Substitutions in a nanobody against cyclic pyranopterin monophosphate synthase

The target was bacterial cyclic pyranopterin monophosphate synthase: MKKLTHIDARGAARMVDVSSKPVQHREAVARGEIRLQKATLALVRSQKVAKGNVLATARLAGILAAKKTGDLIPLCHPLPLTHCQVDFDFPRTRDRIVVTATARTAAQTGVEMEALTAVSVAALTIYDMCKAVDKKMVISAIKLVSKTKQ

The starting binder was a nanobody (VHH): QVQLQESGGGLVQPGGSLRLSCAASGFTISKYRMSWVRQAPGEGREWVSDITAKFGIPFYADSVKGRFTIARDNVKNTLYLLMDSLKSDDTAVYYCARSDREWVDSDDDIDHWGQGTQVTVSS

Computed backbone of the complex, before any changes:
Amino acid sequence: MKKLTHIDARGAARMVDVSSKPVQHREAVARGEIRLQKATLALVRSQKVAKGNVLATARLAGILAAKKTGDLIPLCHPLPLTHCQVDFDFPRTRDRIVVTATARTAAQTGVEMEALTAVSVAALTIYDMCKAVDKKMVISAIKLVSKTKQ
Amino acid sequence: QVQLQESGGGLVQPGGSLRLSCAASGFTISKYRMSWVRQAPGEGREWVSDITAKFGIPFYADSVKGRFTIARDNVKNTLYLLMDSLKSDDTAVYYCARSDREWVDSDDDIDHWGQGTQVTVSS
């Protein structure tokens, strides 16, 4: 329980062997936020009302990144995702966009890194698309919200 | 018929606590963005907190952050506002509010209001 699993007895990095674990239905939910100025948020919202280009692009970018997580995070097992969803929420304070990603698989290990990667890349995509008009954006609070297996 | 009924208000000393309840009927609260909005005597309405529909994510006005907690009980179909460390500035009528909008920027985005419950903070 207190042992690092990504380190072998010699202290070298290793991929965890899951070959003896059963295939289970697994879900992870991750969340993060990007803080931005009220004027920037208004521009993002007007694109959503007028066909939502920033958020639509960020949603797709997050989903694609989740599929590539095994390529991006060196010791993660490649997993066949059966579902990935990216959602956005807006506090009335008009100071940020909250990003939530849900990932599901049937596999021998969990999908928490896929959900975290989806959030991270969706937030980076919002950042990239808005950086010309907002110089003070901050991505923060990226965390795992829940994970389950059945 | 959509109805929102607040309760739990009263008189409390500074530093005290109260829990407000808002019993909802005619709709499922987890499908709507639910809010608490307050109005002090002689003042306009001030948004206090809301909670998002799908994921139940709470947001707070700066004036109450760290002291108030919004929560919902989907089984009882009830919204709560747990108020700690109350100050005299918190004296107001507190309203439960519903919106069918994904984004709520102002009270104009609210489609149903409760009758309100009075909270009075005084020594």
């Amino acid at each position: 329980m207190k042992k690092l699993t990504h380190i072998d007895a010699r202290g070298a990095a290793r991929m965890v062997d899951v070959s003896s674990k059963p295939v289970q239905h697994r879900e992870a939910v991750a969340r993060g936020e990007i803080r931005l100025q009220k004027a920037t948020l208004a521009l993002v919202r007007s694109q959503k009302v007028a066909k939502g280009n920033v958020l639509a692009t960020a949603r797709l970018a997050g989903i694609l990144a989740a599929k590539k997580t095994g390529d991006l995070i060196p010791l993660c097992h490649p997993l066949p995702l059966t579902h990935c969803q990216v959602d956005f929420d807006f506090p009335r304070t008009r100071d940020r966009i909250v990003v939530t990603a849900t990932a599901r698989t049937a596999a021998q290990t969990g999908v928490e890194m896929e959900a975290l990667t989806a959030v991270s890349v969706a937030a980076l995509t919002i950042y990239d698309m808005c950086k010309a008009v907002d110089k003070k954006m901050v991505i923060s609070a990226i965390k795992l919200v829940s994970k389950t297996k059945q | 018929q959509v109805q929102l009924q607040e309760s739990g208000g009263g008189l409390v000393q500074p530093g005290g606590s109260l829990r407000l309840s808002c019993a909802a009927s005619g709709f499922t609260i987890s499908k709507y963005r639910m809010s608490w909005v307050r109005q002090a005597p002689g003042e306009g309405r001030e948004w206090v907190s809301d909670i998002t529909a799908k994921f139940g994510i709470p947001f707070y006005a700066d004036s109450v952050k760290g002291r108030f907690t919004i929560a919902r009980d989907n089984v009882k179909n009830t919204l709560y506002l747990l108020m700690d460390s109350l100050k005299s500035d918190d004296t107001a009528v507190y309203y439960c509010a519903r919106s069918d909008r994904e984004w709520v920027d102002s009270d104009d985005d609210i489609d149903h209001w409760g009758q309100g419950t009075q909270v009075t903070v005084s020594s």

The site spanned a strand surface carrying R31, D87, D89 and T100, a loop from F90 to R94, and the helix residues R45 and L55. The nanobody's CDR2 lay against the strands, while its CDR3 met the loop and helices. Residues are numbered sequentially along each chain, not by an antibody scheme. Nothing was measured: all structures and outcomes here were computed. Each candidate was made from, and compared with, the best design up to that point, called the working design.

Introducing T52S in CDR2 brought a decline in predicted binding. The binder's T52 had rested against target D89, which serine hardly reached. Binder R33 also traded its hydrogen bond to the backbone of target F90 for a salt bridge with D89. Serine lacks threonine's methyl group, so that small piece of packing may have helped seat the loop. T52 stayed.

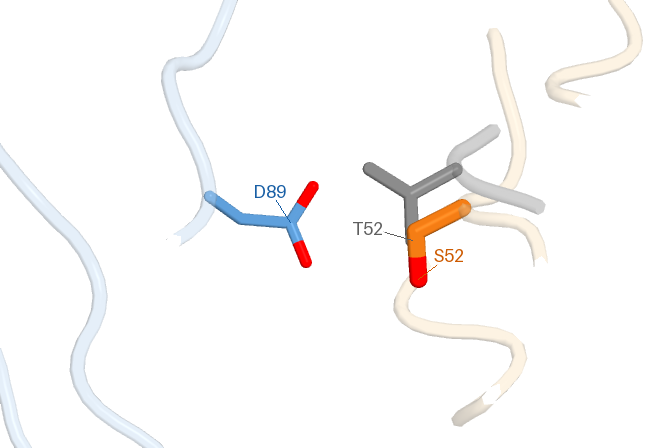
T52S beside target D89, with the old side chain in gray, the new one in orange and the target in blue. Dashes in these pictures mark polar contacts in a single prediction; only those that persist from model to model count as bonds in the text.

As far as predicted binding went, D105G in CDR3 was highly detrimental. The aspartate had formed salt bridges with target R45 and R94, along with a backbone hydrogen bond to R94. The candidate could not be placed reliably on the target. Glycine removes the side chain and loosens the backbone, and either effect could have contributed.

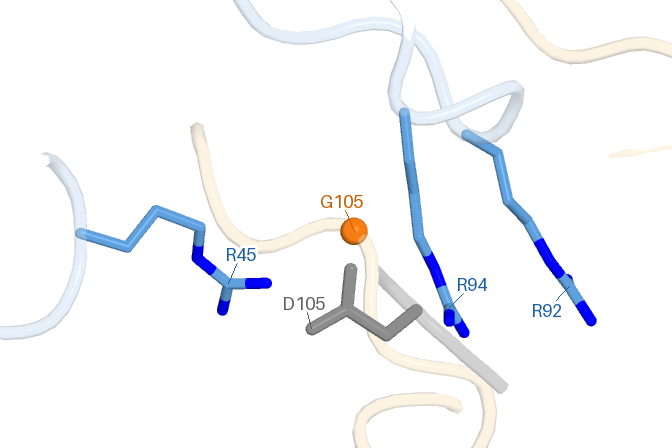
D105G laid onto the earlier design's pose, with target R45, R92 and R94.

Incorporating S106E sharply reduced predicted affinity. The binder's S106 had only grazed target R92, and no dependable pose emerged with glutamate. An acid near an arginine might seem a natural match, but a salt bridge needs suitable geometry as well as opposite charges. The contacts did not explain the loss.

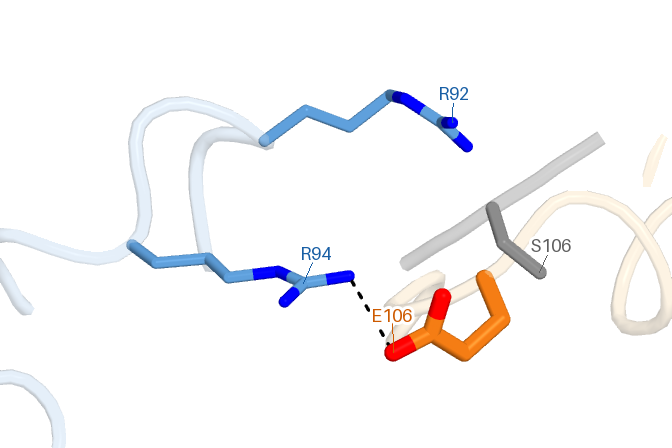
S106E with target R92 and R94.

Predicted affinity for the candidate with I57E and V104Y went down steeply. In the working design, I57 lay against target R31 and D89, while V104 just brushed target R92. A glutamate at 57 might have been repelled by D89, but the new pose was uncertain and the two substitutions could not be judged separately here.

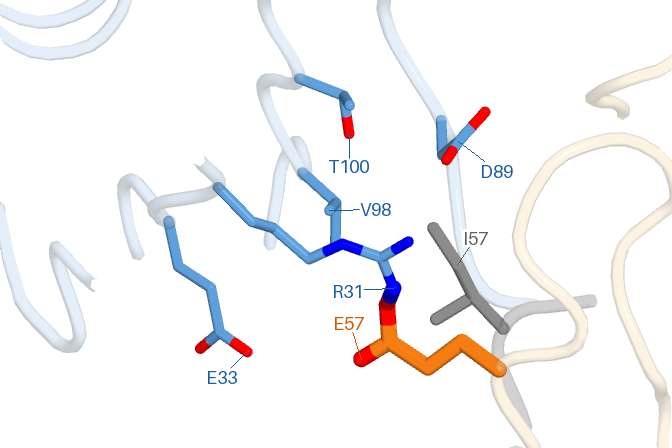
I57E among target R31, E33, D89, V98 and T100.

With F59V in CDR2 came a large decline in predicted binding. The phenylalanine had packed against target P91, V98 and R96, and the valine candidate had no trustworthy pose. A short, branched side chain probably could not cover the surface that the ring had spanned.

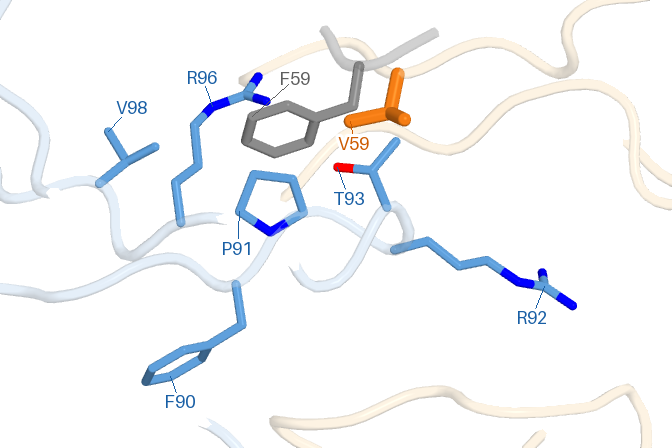
F59V with target P91, R96, V98 and neighboring loop residues.

For modelled binding, the pairing of E102H and S106Y was strongly detrimental. Both original CDR3 residues had made only glancing contact, E102 with target F88 and S106 with target R92. Without a reliable pose, the cause remained unclear, and the starting nanobody was still the working design.

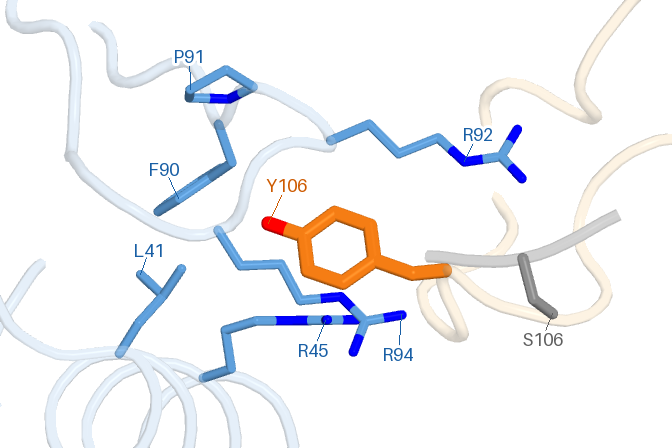
S106Y laid onto the earlier design's pose, with target residues including R45, F90, R92 and R94.

Incorporating I110Y in CDR3 boosted predicted affinity. Isoleucine had made no consistent contact with the target, whereas tyrosine hydrogen-bonded to target R92. Its greater reach and polar tip probably suited that arginine. Elsewhere, binder E102 gained packing against target F90 and binder W103 against target L41, while binder D105 lost its packing against target R94. I110Y was carried forward.

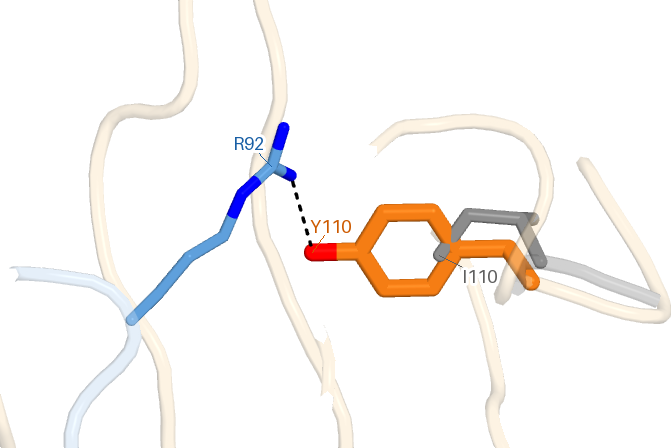
I110Y beside target R92.

Predicted affinity for the W103Y candidate went up. Tryptophan had lain against target L41, R45 and F90, and tyrosine kept the contacts with R45 and F90. Binder D105 regained its packing against target R94, while binder E102 lost that against F90. The smaller ring may have let CDR3 settle more comfortably, though the contacts alone did not account for the gain. W103Y joined the working design.

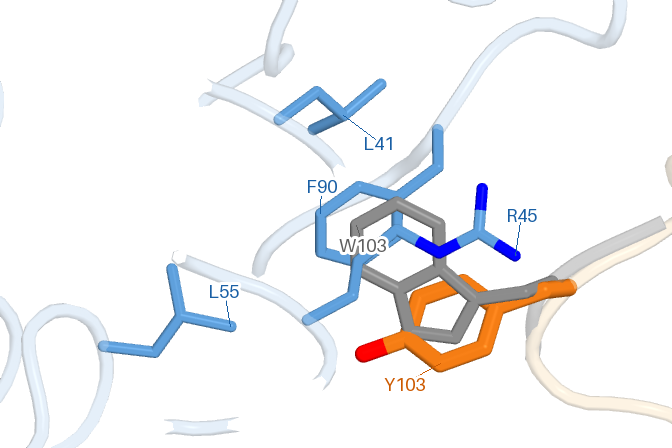
W103Y with target L41, R45, L55 and F90.

Introducing I57W and S106T together gave an improvement in predicted binding. Tryptophan kept isoleucine's contact with target R31, left D89, and extended across target T100 and V145, hydrogen-bonding to T100. An indole offers both a broad face and a hydrogen-bond donor, which plausibly suited these strands. Binder T106, like the serine before it, only skimmed target R92, although neighboring D105 gained a backbone hydrogen bond to that arginine. Neither substitution was tested alone, so the credit belonged to the pair, and both were kept.

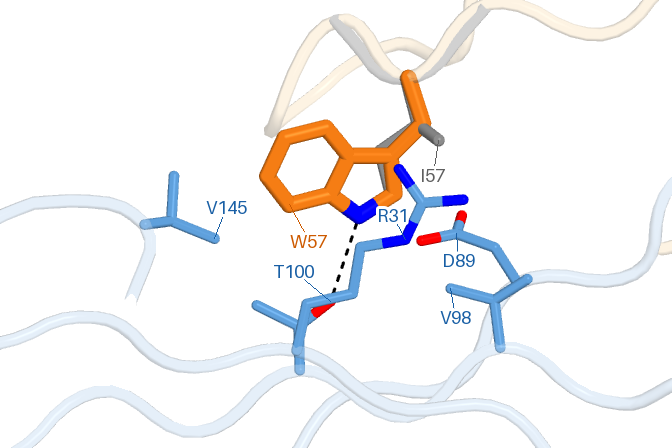
I57W with target R31, D89, V98, T100 and V145.

In terms of predicted binding, D107G was severely detrimental. The binder's aspartate had formed a salt bridge with target R92, and glycine made no lasting contact. New backbone hydrogen bonds, from binder V104 to target R92 and from binder D105 to target R94, did not compensate. This suggested that the charge pair mattered, though added loop flexibility may also have hurt.

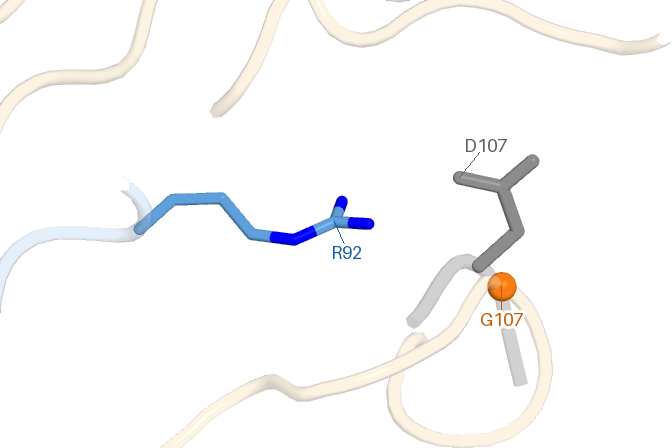
D107G beside target R92.

Incorporating V104E and D107K greatly reduced expected affinity. Binder position 104 went from brushing target R92 to brushing target R45, and lysine at 107 lost the salt bridge with R92. Binder Y103 and D105 also lost their hold on R45. The result was consistent with a need for an acid at 107, although V104E may have shared the blame.

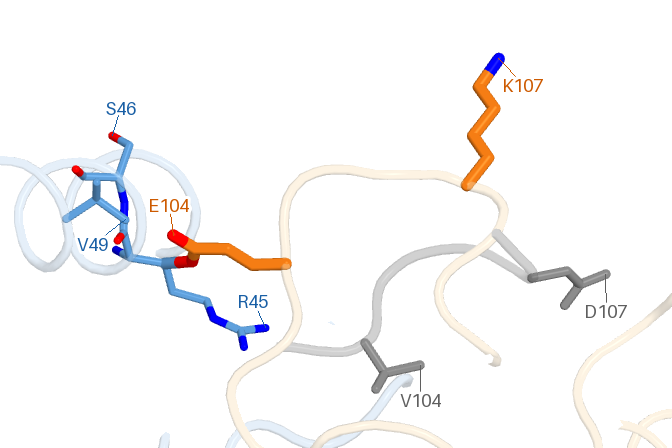
V104E and D107K, with the old binder laid onto the new pose and target R45, S46 and V49 drawn.

Predicted affinity fell for the Y103R candidate. Tyrosine had packed against target R45 and F90. Arginine still touched R45, but gave up F90 and brought its own positive charge close to that of R45. Repulsion and lost aromatic packing probably both counted, so Y103 was retained.

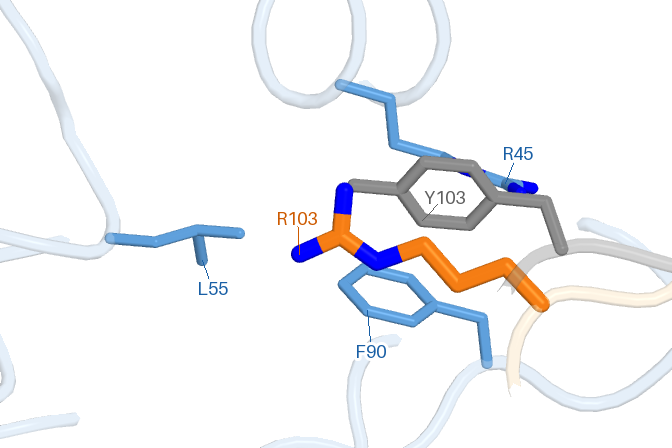
Y103R with target R45, L55 and F90.

Introducing Y110D produced a steep decline in predicted binding, even though the hydrogen bond to target R92 became a salt bridge. Binder R33 now sat close to the like-charged R92, and binder D105 lost its salt bridge with target R45, its backbone hydrogen bond to R92 and its packing against target R94. The short aspartate may have reached its partner only by disturbing the rest of CDR3.

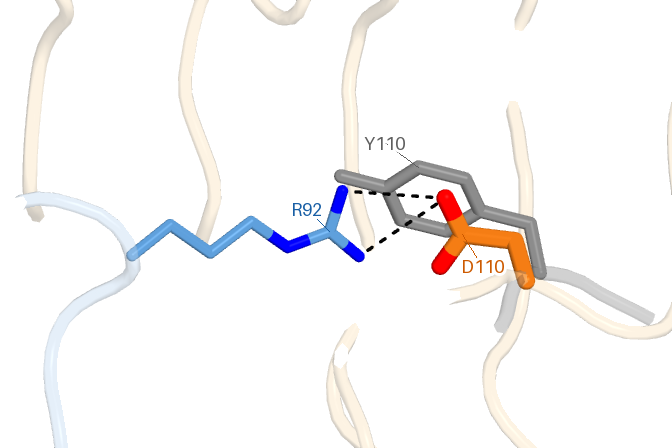
Y110D beside target R92.

Where computed binding was concerned, F55Q in CDR2 was detrimental. Phenylalanine had covered target D87 and T100, while glutamine kept only T100. Binder F59 also lost contact with target R96, and binder K65 came close to that arginine's like charge. A flat ring seemed to fit the strand surface better than a flexible polar chain.

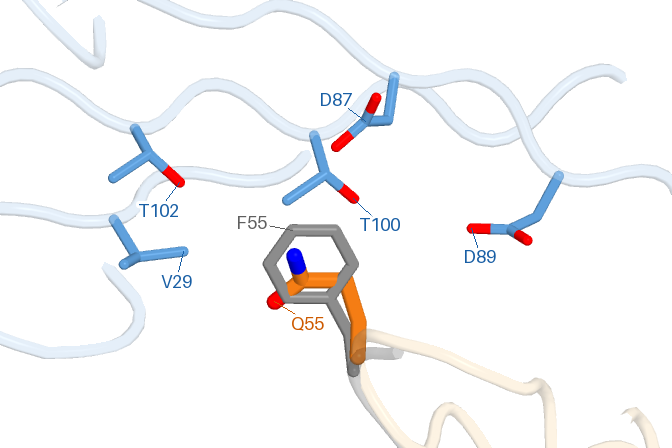
F55Q with target V29, D87, D89, T100 and T102.

Incorporating V104Y alone cut predicted affinity heavily. Where valine had scarcely met target R92, tyrosine packed against it and made a backbone hydrogen bond to target R94. Next door, however, binder D105 lost its interactions with target R45, R92 and R94. The bulky ring apparently gained its contacts at the expense of more valuable ones, and V104 stayed.

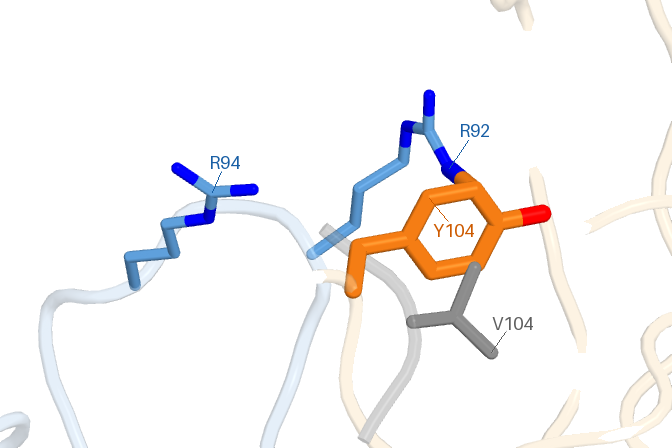
V104Y with target R92 and R94.

Predicted affinity for the D105K candidate went down. Lysine kept the packing against target R94 but placed a like charge beside it, and lost the salt bridge with target R45 and the backbone hydrogen bond to target R92. Binder E102 formed its own salt bridge with R45, and binder Y103 added packing against target L41 and R94. These adjustments may explain why reversing the charge cost less than glycine had in the starting design.

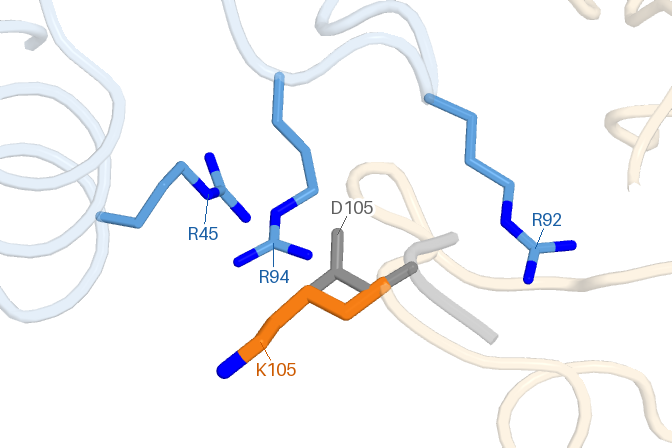
D105K with target R45, R92 and R94.

Introducing R33Y in CDR1 together with D105S led to a large decline in predicted binding. Tyrosine lost the arginine's hydrogen bond to the backbone of target F90 and made only faint contact with that loop. Serine kept a hydrogen bond to target R45 in place of the salt bridge, without the aspartate's contacts to target R92 and R94. Either substitution could have driven the loss, and neither was kept.

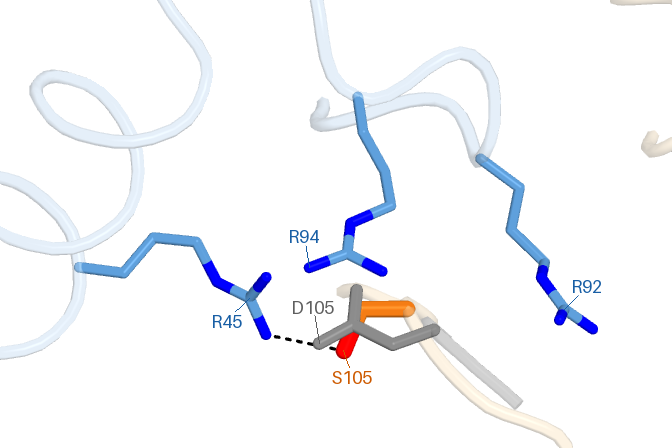
D105S with target R45, R92 and R94.

The best design overall carried I57W, W103Y, S106T and I110Y. It was predicted to bind far better than the starting nanobody, and its interface was modelled with confidence.

Its sequence was: QVQLQESGGGLVQPGGSLRLSCAASGFTISKYRMSWVRQAPGEGREWVSDITAKFGWPFYADSVKGRFTIARDNVKNTLYLLMDSLKSDDTAVYYCARSDREYVDTDDDYDHWGQGTQVTVSS

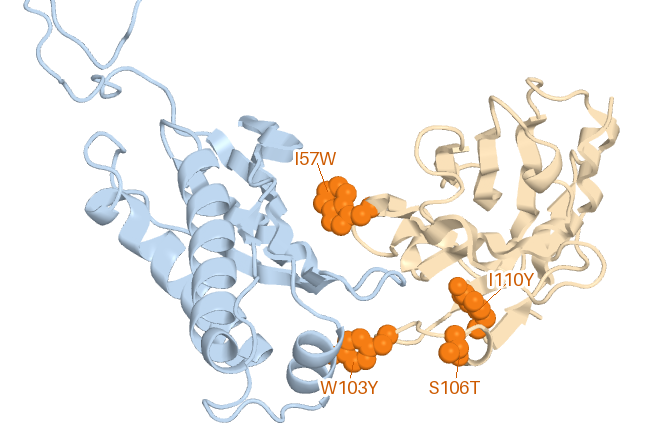
The whole final complex, with the target in pale blue, the binder in pale orange and the side chains that differ from the start as orange spheres.

On the target's strands, the predictions favored broad aromatic side chains from CDR2: F55 over target D87 and T100, W57 across target R31, T100 and V145, and F59 against target P91, R96 and V98. The evidence for W57 came jointly with T106. Beside these rings, threonine was preferred to serine at binder position 52, against target D89. Binder K54 paired with target D87, framework W47 lay against target R92 and T93, and binder R33 hydrogen-bonded to the backbone of target F90, though none of these was tested in isolation.

Around the target's arginines, the predictions favored well-placed acids and tyrosines from CDR3. That meant aspartate at 105 for target R45, aspartate at 107 for target R92, tyrosine at 103 against target R45 and F90, and tyrosine at 110 reaching R92. They favored leaving the lightly engaged binder positions 104 and 106 small, as valine and threonine. They disfavored removing the CDR2 rings, replacing the CDR3 aspartates at 105 and 107 with glycine, bringing positive charge up to the target's arginines, and gaining a new contact, even a salt bridge, at the cost of the bridge between binder D105 and target R45.